The target is the photosystem II reaction center Psb28 protein from Prochlorococcus marinus.

Target sequence: MSSSKINPAIQFYEGVDETAIPEIRLTRSKDGKTGQAIFVFQKPDALSEATTGDITGMTLIDDEGALKTREVKARFLNGEPSAIEATYTWKTESDFERFMRFAERYAKKNGLGYSSK

Starting antibody Fv, numbered sequentially along each chain: VH: QVQLVQSGAEVKKPGASVKVSCKASGYQHLSASYHWVRQAPGQGLEWMGRILEFNGETKYAPRLQDRVTMTRDTSTSTVYMELSSLRSEDTAVYYCARSNTFNDRIEYWGQGTTVTVSS VL: DVVMTQSPLSLPVTLGQPASISCKSSQSLANLRGVYLLNWFQQRPGQSPRRLIYEASNRSSGVPDRFSGSGSGTDFTLKISRVEAEDVGVYYCMQNYEDPWTFGQGTRLEIK

A model of the two together, with the target as the first chain:
Amino acid sequence: MSSSKINPAIQFYEGVDETAIPEIRLTRSKDGKTGQAIFVFQKPDALSEATTGDITGMTLIDDEGALKTREVKARFLNGEPSAIEATYTWKTESDFERFMRFAERYAKKNGLGYSSK
Amino acid sequence: QVQLVQSGAEVKKPGASVKVSCKASGYQHLSASYHWVRQAPGQGLEWMGRILEFNGETKYAPRLQDRVTMTRDTSTSTVYMELSSLRSEDTAVYYCARSNTFNDRIEYWGQGTTVTVSS
Amino acid sequence: DVVMTQSPLSLPVTLGQPASISCKSSQSLANLRGVYLLNWFQQRPGQSPRRLIYEASNRSSGVPDRFSGSGSGTDFTLKISRVEAEDVGVYYCMQNYEDPWTFGQGTRLEIK
């Protein structure tokens, strides 16, 4: 663990924290070994005209480091991009536990759900 | 879409326990929180507590903490609420409800289970 | 515990007319993002509750736009712009700001 603290954040562009708060849903495969976290960002900063570029992934950042996924797609409304859907997949229980530590830190920072207390 | 199907009506004597089940249909959702809310005849709603699907953590209303237990069975997508040392004032319809753990928005309700406590 | 107080407790309304229900909390319901954690539920006769409004003013999917929520701090209002026969039932506010979650006493809406 680094001696410096890093605020939990989500980035679509390196070094640029996304301020939109996503909807987060977690699913697990039938065998229980793998699963997915699905993030939906409505009107995120990453899709604004001022920052619209190539979005090739999503990075989840906290003081343990970064978790990355390339499973990112835009959703469109009336021909204009309106949302980003990103999927992070874990393949082991250890990976799930690491993801959950990020999710709890992010939720606490942003006052989301049960972790806000 | 998600449906919450609860176990059938129960008639109990004072001092007994009751265990109500709530089975969720659909794909397994780790981000689910299951709440139990009861409603005595002609009365309002009372939150009893909740259990988290992904780790089984519970929080109970202080008024009921000594008598209520919530558990879940991840393999069957079923949650349970057990209330012990039943009294006549526990006569109520017991609802399960599901929210997303990350936003605490209740999206689905079970059909309710009537529990009648009479001597 | 956060106490939720509704008024009126009984609300007879003529079809087609507006209805307004007040809910007051014993403390602020704003979280650290300034979002008010206040919900409105509808319970029709013989049915399970249904969420109408979350976070004070956001309408749930499938809820008609004649329903609206407003308010801030400790004072919240549910409005129905034109009451229809299907709106008969009991309306509850609920706070999910802190444990235990608590409901108002309910407002029974009836057609007169």

All structures and outcomes here are computed predictions, plausible but untested by experiment.

The first round changes light Asp99 to Gln in CDR-L3, where the aspartate only grazes target Lys117. The replacement is predicted to leave the complex about as stable as before, so the starting design stays. The glutamine has no lasting target contact, and there was probably little to lose.

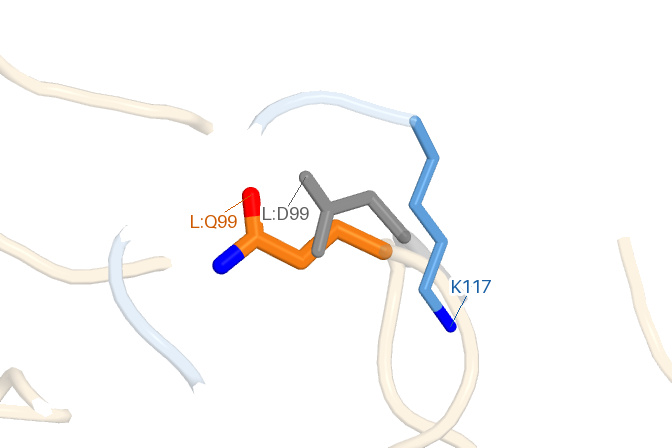
Light Asp99 to Gln beside target Lys117, with the old side chain gray, the new one orange and the target blue. Throughout, dashed lines are the polar contacts of just the one model drawn; the description keeps to bonds found in a majority of the models.

Round two changes heavy Gln28 to Asp and heavy His29 to Glu in CDR-H1. Both old residues brush target Leu26 and Thr27, and the glutamine also brushes target Arg28. Taken together, the replacements are predicted to tighten binding, and both are carried forward. Contact remains faint, with heavy Asp28 near target Thr27 and heavy Glu29 near target Arg25 and Leu26. Negative charge plausibly suits this arginine-bearing strand, though neither replacement can be credited alone.

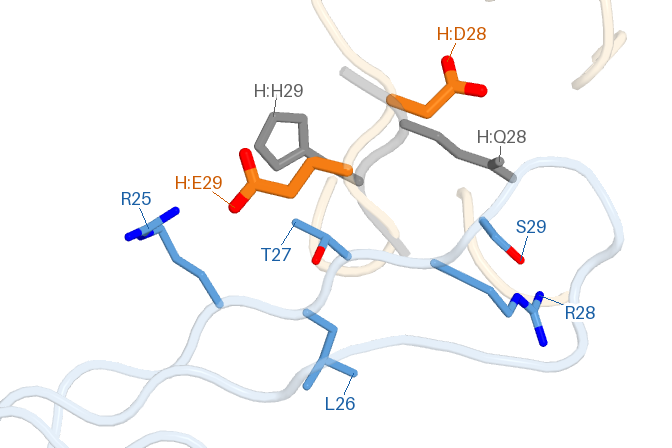
Heavy Gln28 to Asp and His29 to Glu, with target Arg25 through Ser29.

Round three changes light Leu32 to Val in CDR-L1, where the leucine rests on target Gly111. Modelled binding improves slightly, and the valine joins the best design so far. It lies against target Asn110 instead, so the shorter side chain may fit this loop a little better.

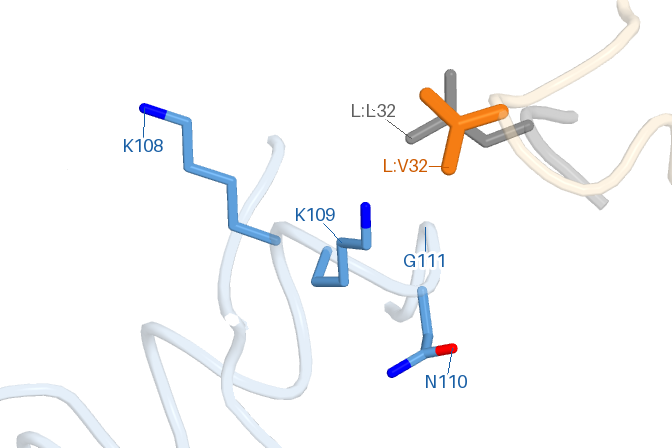
Light Leu32 to Val, with target Lys108 through Gly111.

Round four changes heavy Glu29 to Asp. In the best design so far, the glutamate forms a salt bridge with target Arg25. The replacement makes predicted binding little different and is not kept. Aspartate preserves the bridge and also leans on that arginine, suggesting that either length of acid serves.

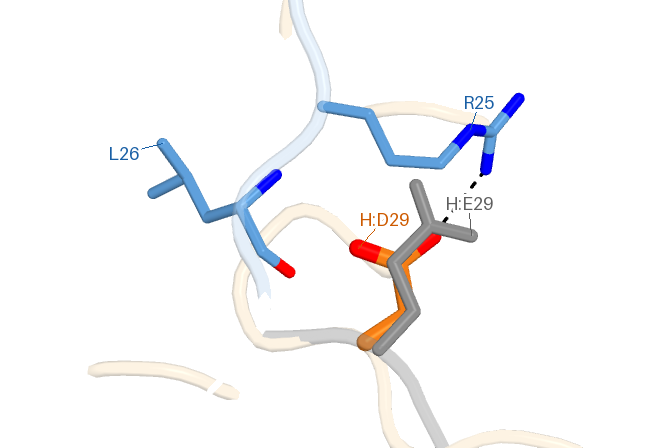
Heavy Glu29 to Asp, with target Arg25 and Leu26.

Round five changes heavy Glu29 to Trp, again replacing the partner of target Arg25. Binding-wise, the variant is predicted to be impaired, and glutamate stays. Tryptophan lies across target Arg25, Thr27 and Ile38, but the salt bridge is gone and heavy Leu30 loses contact with target Arg28 and Trp90. The bulky ring may unsettle its neighbor as well as removing a useful charge.

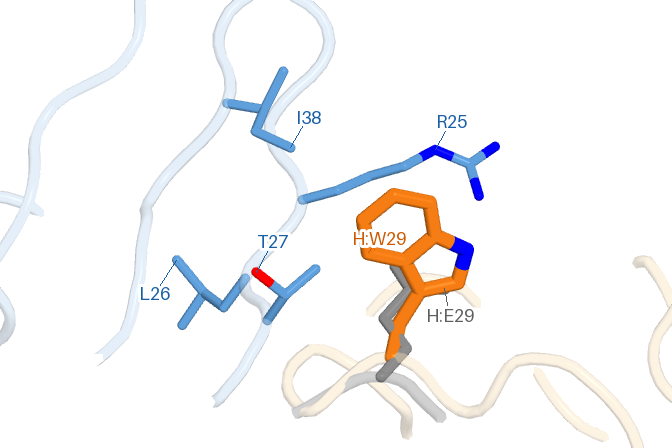
Heavy Glu29 to Trp, with target Arg25, Leu26, Thr27 and Ile38.

Round six changes heavy Tyr27 to Glu in CDR-H1 and light Tyr97 to Asp in CDR-L3. The heavy tyrosine has no persistent target contact, while the light one makes a backbone hydrogen bond to target Lys117. Computed recognition of the target roughly equals that of the best design so far, and neither is kept. Light Asp97 retains the bond and adds a salt bridge to that lysine, and heavy Glu27 skims target Arg25. Light Asn31 loses its hydrogen bond to the target Gly111 backbone, which may offset any gain.

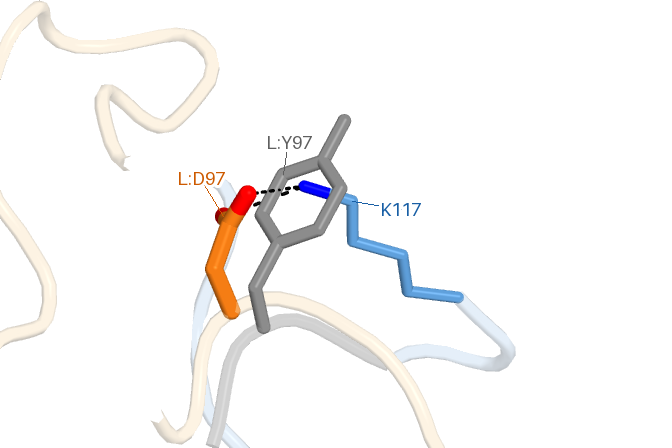
Light Tyr97 to Asp, with target Lys117.

Round seven changes heavy Leu30 to Ile in CDR-H1 and light Asn96 to Tyr in CDR-L3. The leucine pairs backbones with target Leu26 and nestles against target Leu26, Arg28, Trp90 and Phe96; the asparagine has no regular target partner. The modelled stability of the complex is essentially unchanged, and both are set aside. Isoleucine keeps the backbone hydrogen bond and trades target Trp90 for Thr27, while light Tyr96 stays unengaged. Either aliphatic residue seems to fit at heavy position 30.

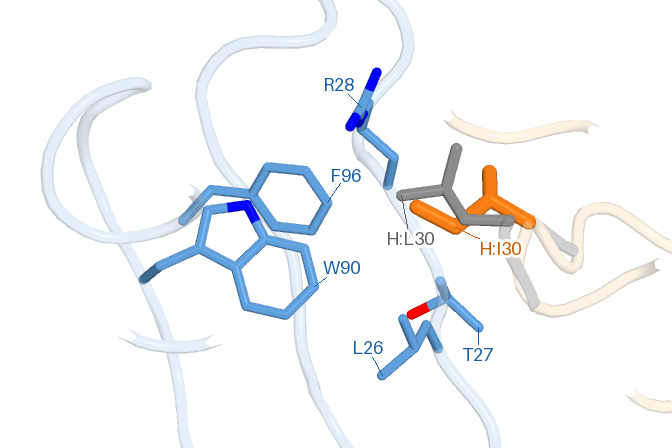
Heavy Leu30 to Ile, with target Leu26, Thr27, Arg28, Trp90 and Phe96.

Round eight changes heavy Thr101 to Met in CDR-H3. The threonine sits against target Tyr114, and their backbones share a hydrogen bond. Taken alone, this replacement is predicted to give slightly tighter binding, and it is carried forward. Methionine makes the same contacts, and its greater hydrophobicity may suit the aromatic ring. Target Glu23 also gains a hydrogen bond from heavy Asn103 and a salt bridge with heavy Arg105, but both appear in rounds six and seven without a net benefit.

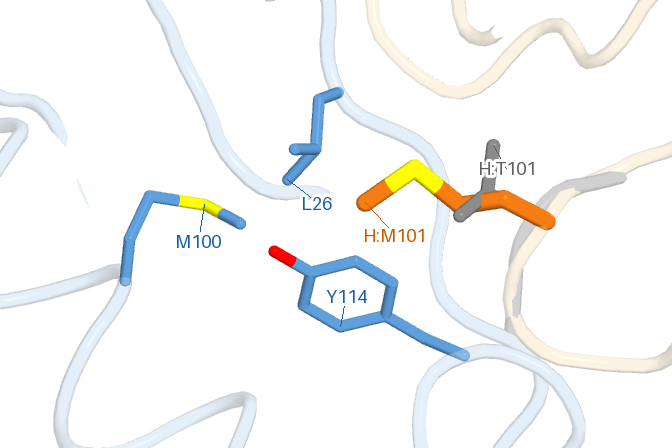
Heavy Thr101 to Met, with target Leu26, Met100 and Tyr114.

Round nine changes heavy Phe102 to Val in CDR-H3 and light Glu98 to Tyr in CDR-L3. The phenylalanine presses against target Ile24, Leu26, Ala103 and Tyr114 and pairs backbones with target Gly113; the glutamate just reaches target Lys117. Predicted binding suffers greatly, and both are dropped. Valine retains only the contact with target Ile24, and light Tyr98 finds no stable partner. Heavy Glu29 also loses its salt bridge, and heavy Phe54 parts from target Phe96. An underfilled hydrophobic site is the likely cause, though the two replacements are not separated.

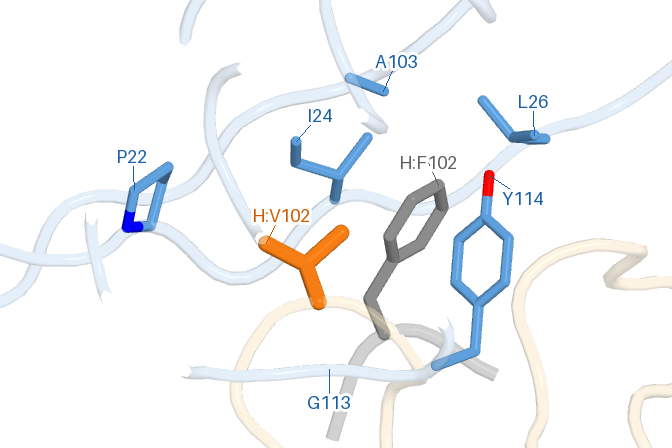
Heavy Phe102 to Val, with target Ile24, Leu26, Ala103, Gly113 and Tyr114.

Round ten changes heavy Asn103 to Tyr in CDR-H3, where the asparagine hydrogen-bonds to target Glu23. The replacement makes computed binding weaker, so asparagine stays. Tyrosine bonds to the backbone of target Pro22 and Ile24 and lies against target Glu23 and Leu112. These added contacts do not explain the decline, though losing the bond to the glutamate or accommodating a large ring may carry a cost.

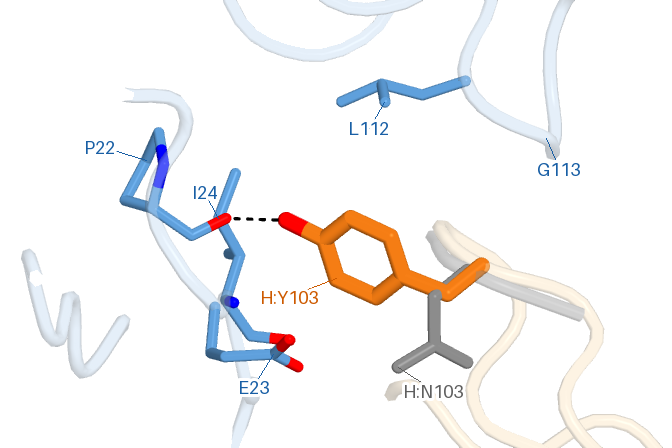
Heavy Asn103 to Tyr, with target Pro22, Glu23, Ile24 and Leu112.

Round eleven changes heavy Leu30 to Ile and heavy Met101 to Ile. The leucine pairs backbones with target Leu26 and touches target Leu26, Arg28 and Trp90, while the methionine holds target Tyr114. Binding-wise, the variant is expected to be about unchanged, and neither is adopted. Both isoleucines keep their backbone bonds; heavy Ile30 trades target Trp90 for Thr27 and Phe96, and heavy Ile101 stays on target Tyr114. The salt bridges to target Arg25 and Glu23 disappear, as does the heavy Asn103 hydrogen bond, suggesting that other contacts can make up for them.

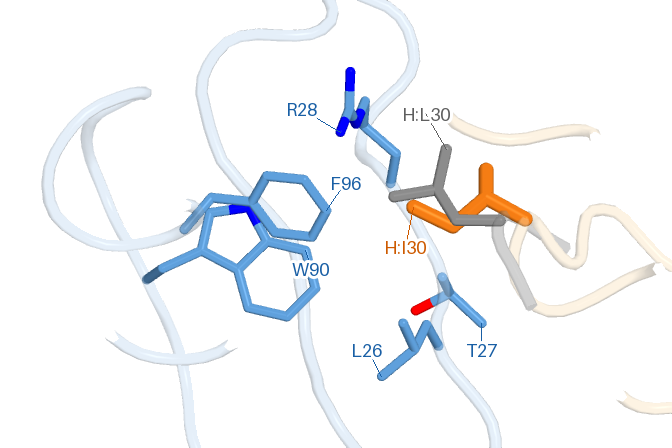
Heavy Leu30 to Ile, with target Leu26 through Arg28, Trp90 and Phe96.

Round twelve changes heavy Phe102 to Val and heavy Asp104 to Leu in CDR-H3. The phenylalanine sits among target Ile24, Leu26, Ala103 and Tyr114, and both old residues contact target Gly113. Predicted recognition of the target is far poorer than in the best design so far, and neither is kept. The variant cannot be placed reliably on the target, so its contacts are unknown. Sharing the valine with round nine points toward the missing ring, although the leucine may contribute.

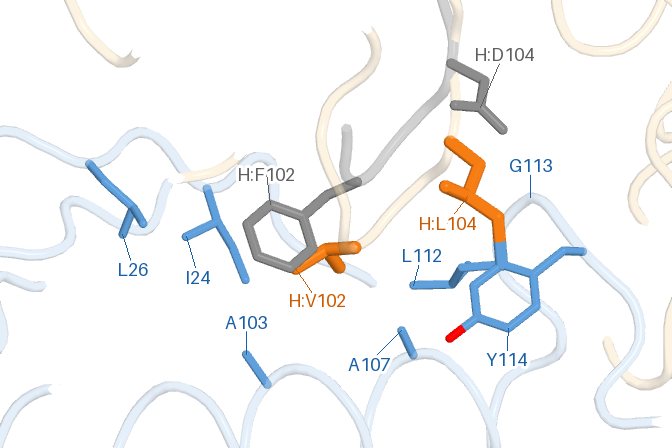
Heavy Phe102 to Val and Asp104 to Leu, with target Ile24, Leu26, Ala103, Gly113 and Tyr114.

Round thirteen changes heavy Ser31 to Asp in CDR-H1. The serine touches target Arg25 and Leu26 and hydrogen-bonds to the latter's backbone. The replacement leaves the modelled complex about equally stable, and serine stays. Aspartate keeps these contacts and adds a salt bridge with target Arg25, perhaps of little value because heavy Glu29 already pairs with that arginine.

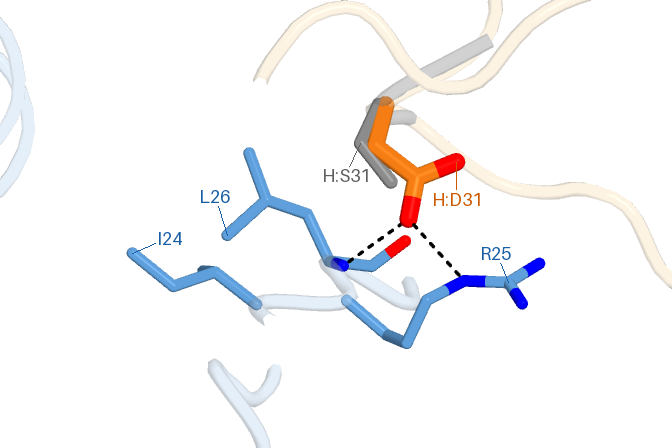
Heavy Ser31 to Asp, with target Ile24, Arg25 and Leu26.

Round fourteen changes heavy Glu57 to Val in CDR-H2, where the glutamate makes glancing contact with target Tyr114. By prediction, this variant may well bind as tightly as the best design so far, which is retained. Valine does not settle against the target, and although contacts shift elsewhere, the position appears peripheral.

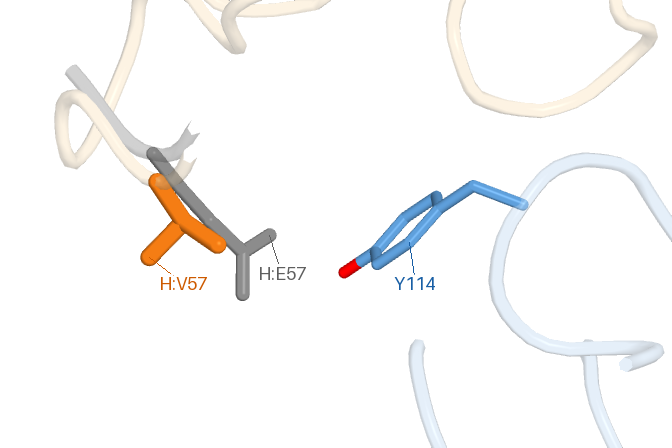
Heavy Glu57 to Val, with target Tyr114.

Round fifteen changes heavy Met101 to Ile alone, at the residue that rests on target Tyr114 and bonds to its backbone. Predicted binding is largely unaffected, and methionine stays. Isoleucine preserves both interactions, as in round eleven, which fits a mild preference for a hydrophobic side chain of either shape.

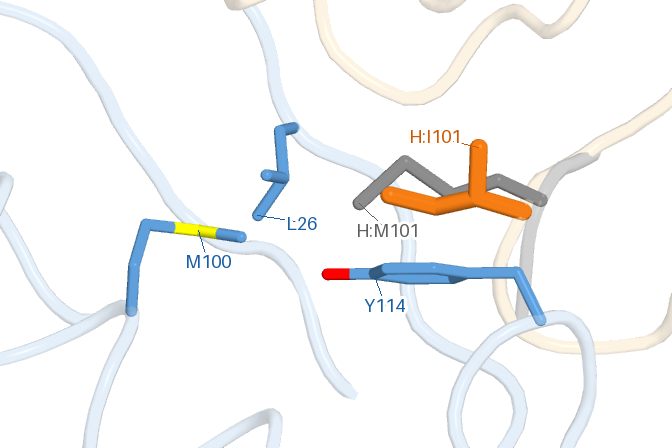
Heavy Met101 to Ile, with target Leu26, Met100 and Tyr114.

The best design overall carries heavy Gln28 to Asp, heavy His29 to Glu, heavy Thr101 to Met and light Leu32 to Val. It is predicted to bind far better than the starting design, and its interface is modelled with confidence.

Final sequence: VH: QVQLVQSGAEVKKPGASVKVSCKASGYDELSASYHWVRQAPGQGLEWMGRILEFNGETKYAPRLQDRVTMTRDTSTSTVYMELSSLRSEDTAVYYCARSNMFNDRIEYWGQGTTVTVSS VL: DVVMTQSPLSLPVTLGQPASISCKSSQSLANVRGVYLLNWFQQRPGQSPRRLIYEASNRSSGVPDRFSGSGSGTDFTLKISRVEAEDVGVYYCMQNYEDPWTFGQGTRLEIK

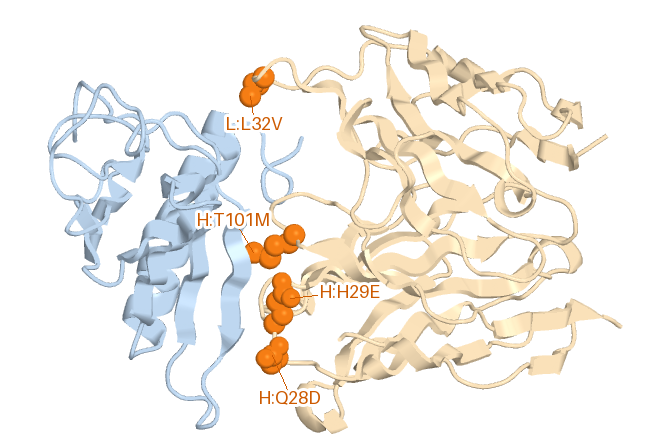
The whole final complex, with the target pale blue, the binder pale orange and side chains that differ from the start as orange spheres.

The predictions favor a binder that combines hydrophobic packing with backbone hydrogen bonds to target Leu26, Gly113 and Tyr114. Heavy Phe102 appears central, with its ring among target Ile24, Leu26, Ala103 and Tyr114. Heavy position 30 accepts leucine or isoleucine, and heavy position 101 suits methionine or isoleucine. Valine is slightly preferred to leucine at light position 32. Heavy Leu52, Phe54, Asn100 and Arg105 and light Asn31 and Arg33 also form the interface, but their alternatives are untested.

Near target Arg25 and Arg28, the predictions favor an acidic pair at heavy positions 28 and 29, with either acid at 29, and accept serine or aspartate at heavy position 31. They argue against tryptophan at heavy position 29, tyrosine in place of heavy Asn103 and, most strongly, variants that shrink heavy Phe102 to valine. Extra salt bridges bring no clear predicted gain, and a bulky residue can touch more of the target yet fare worse.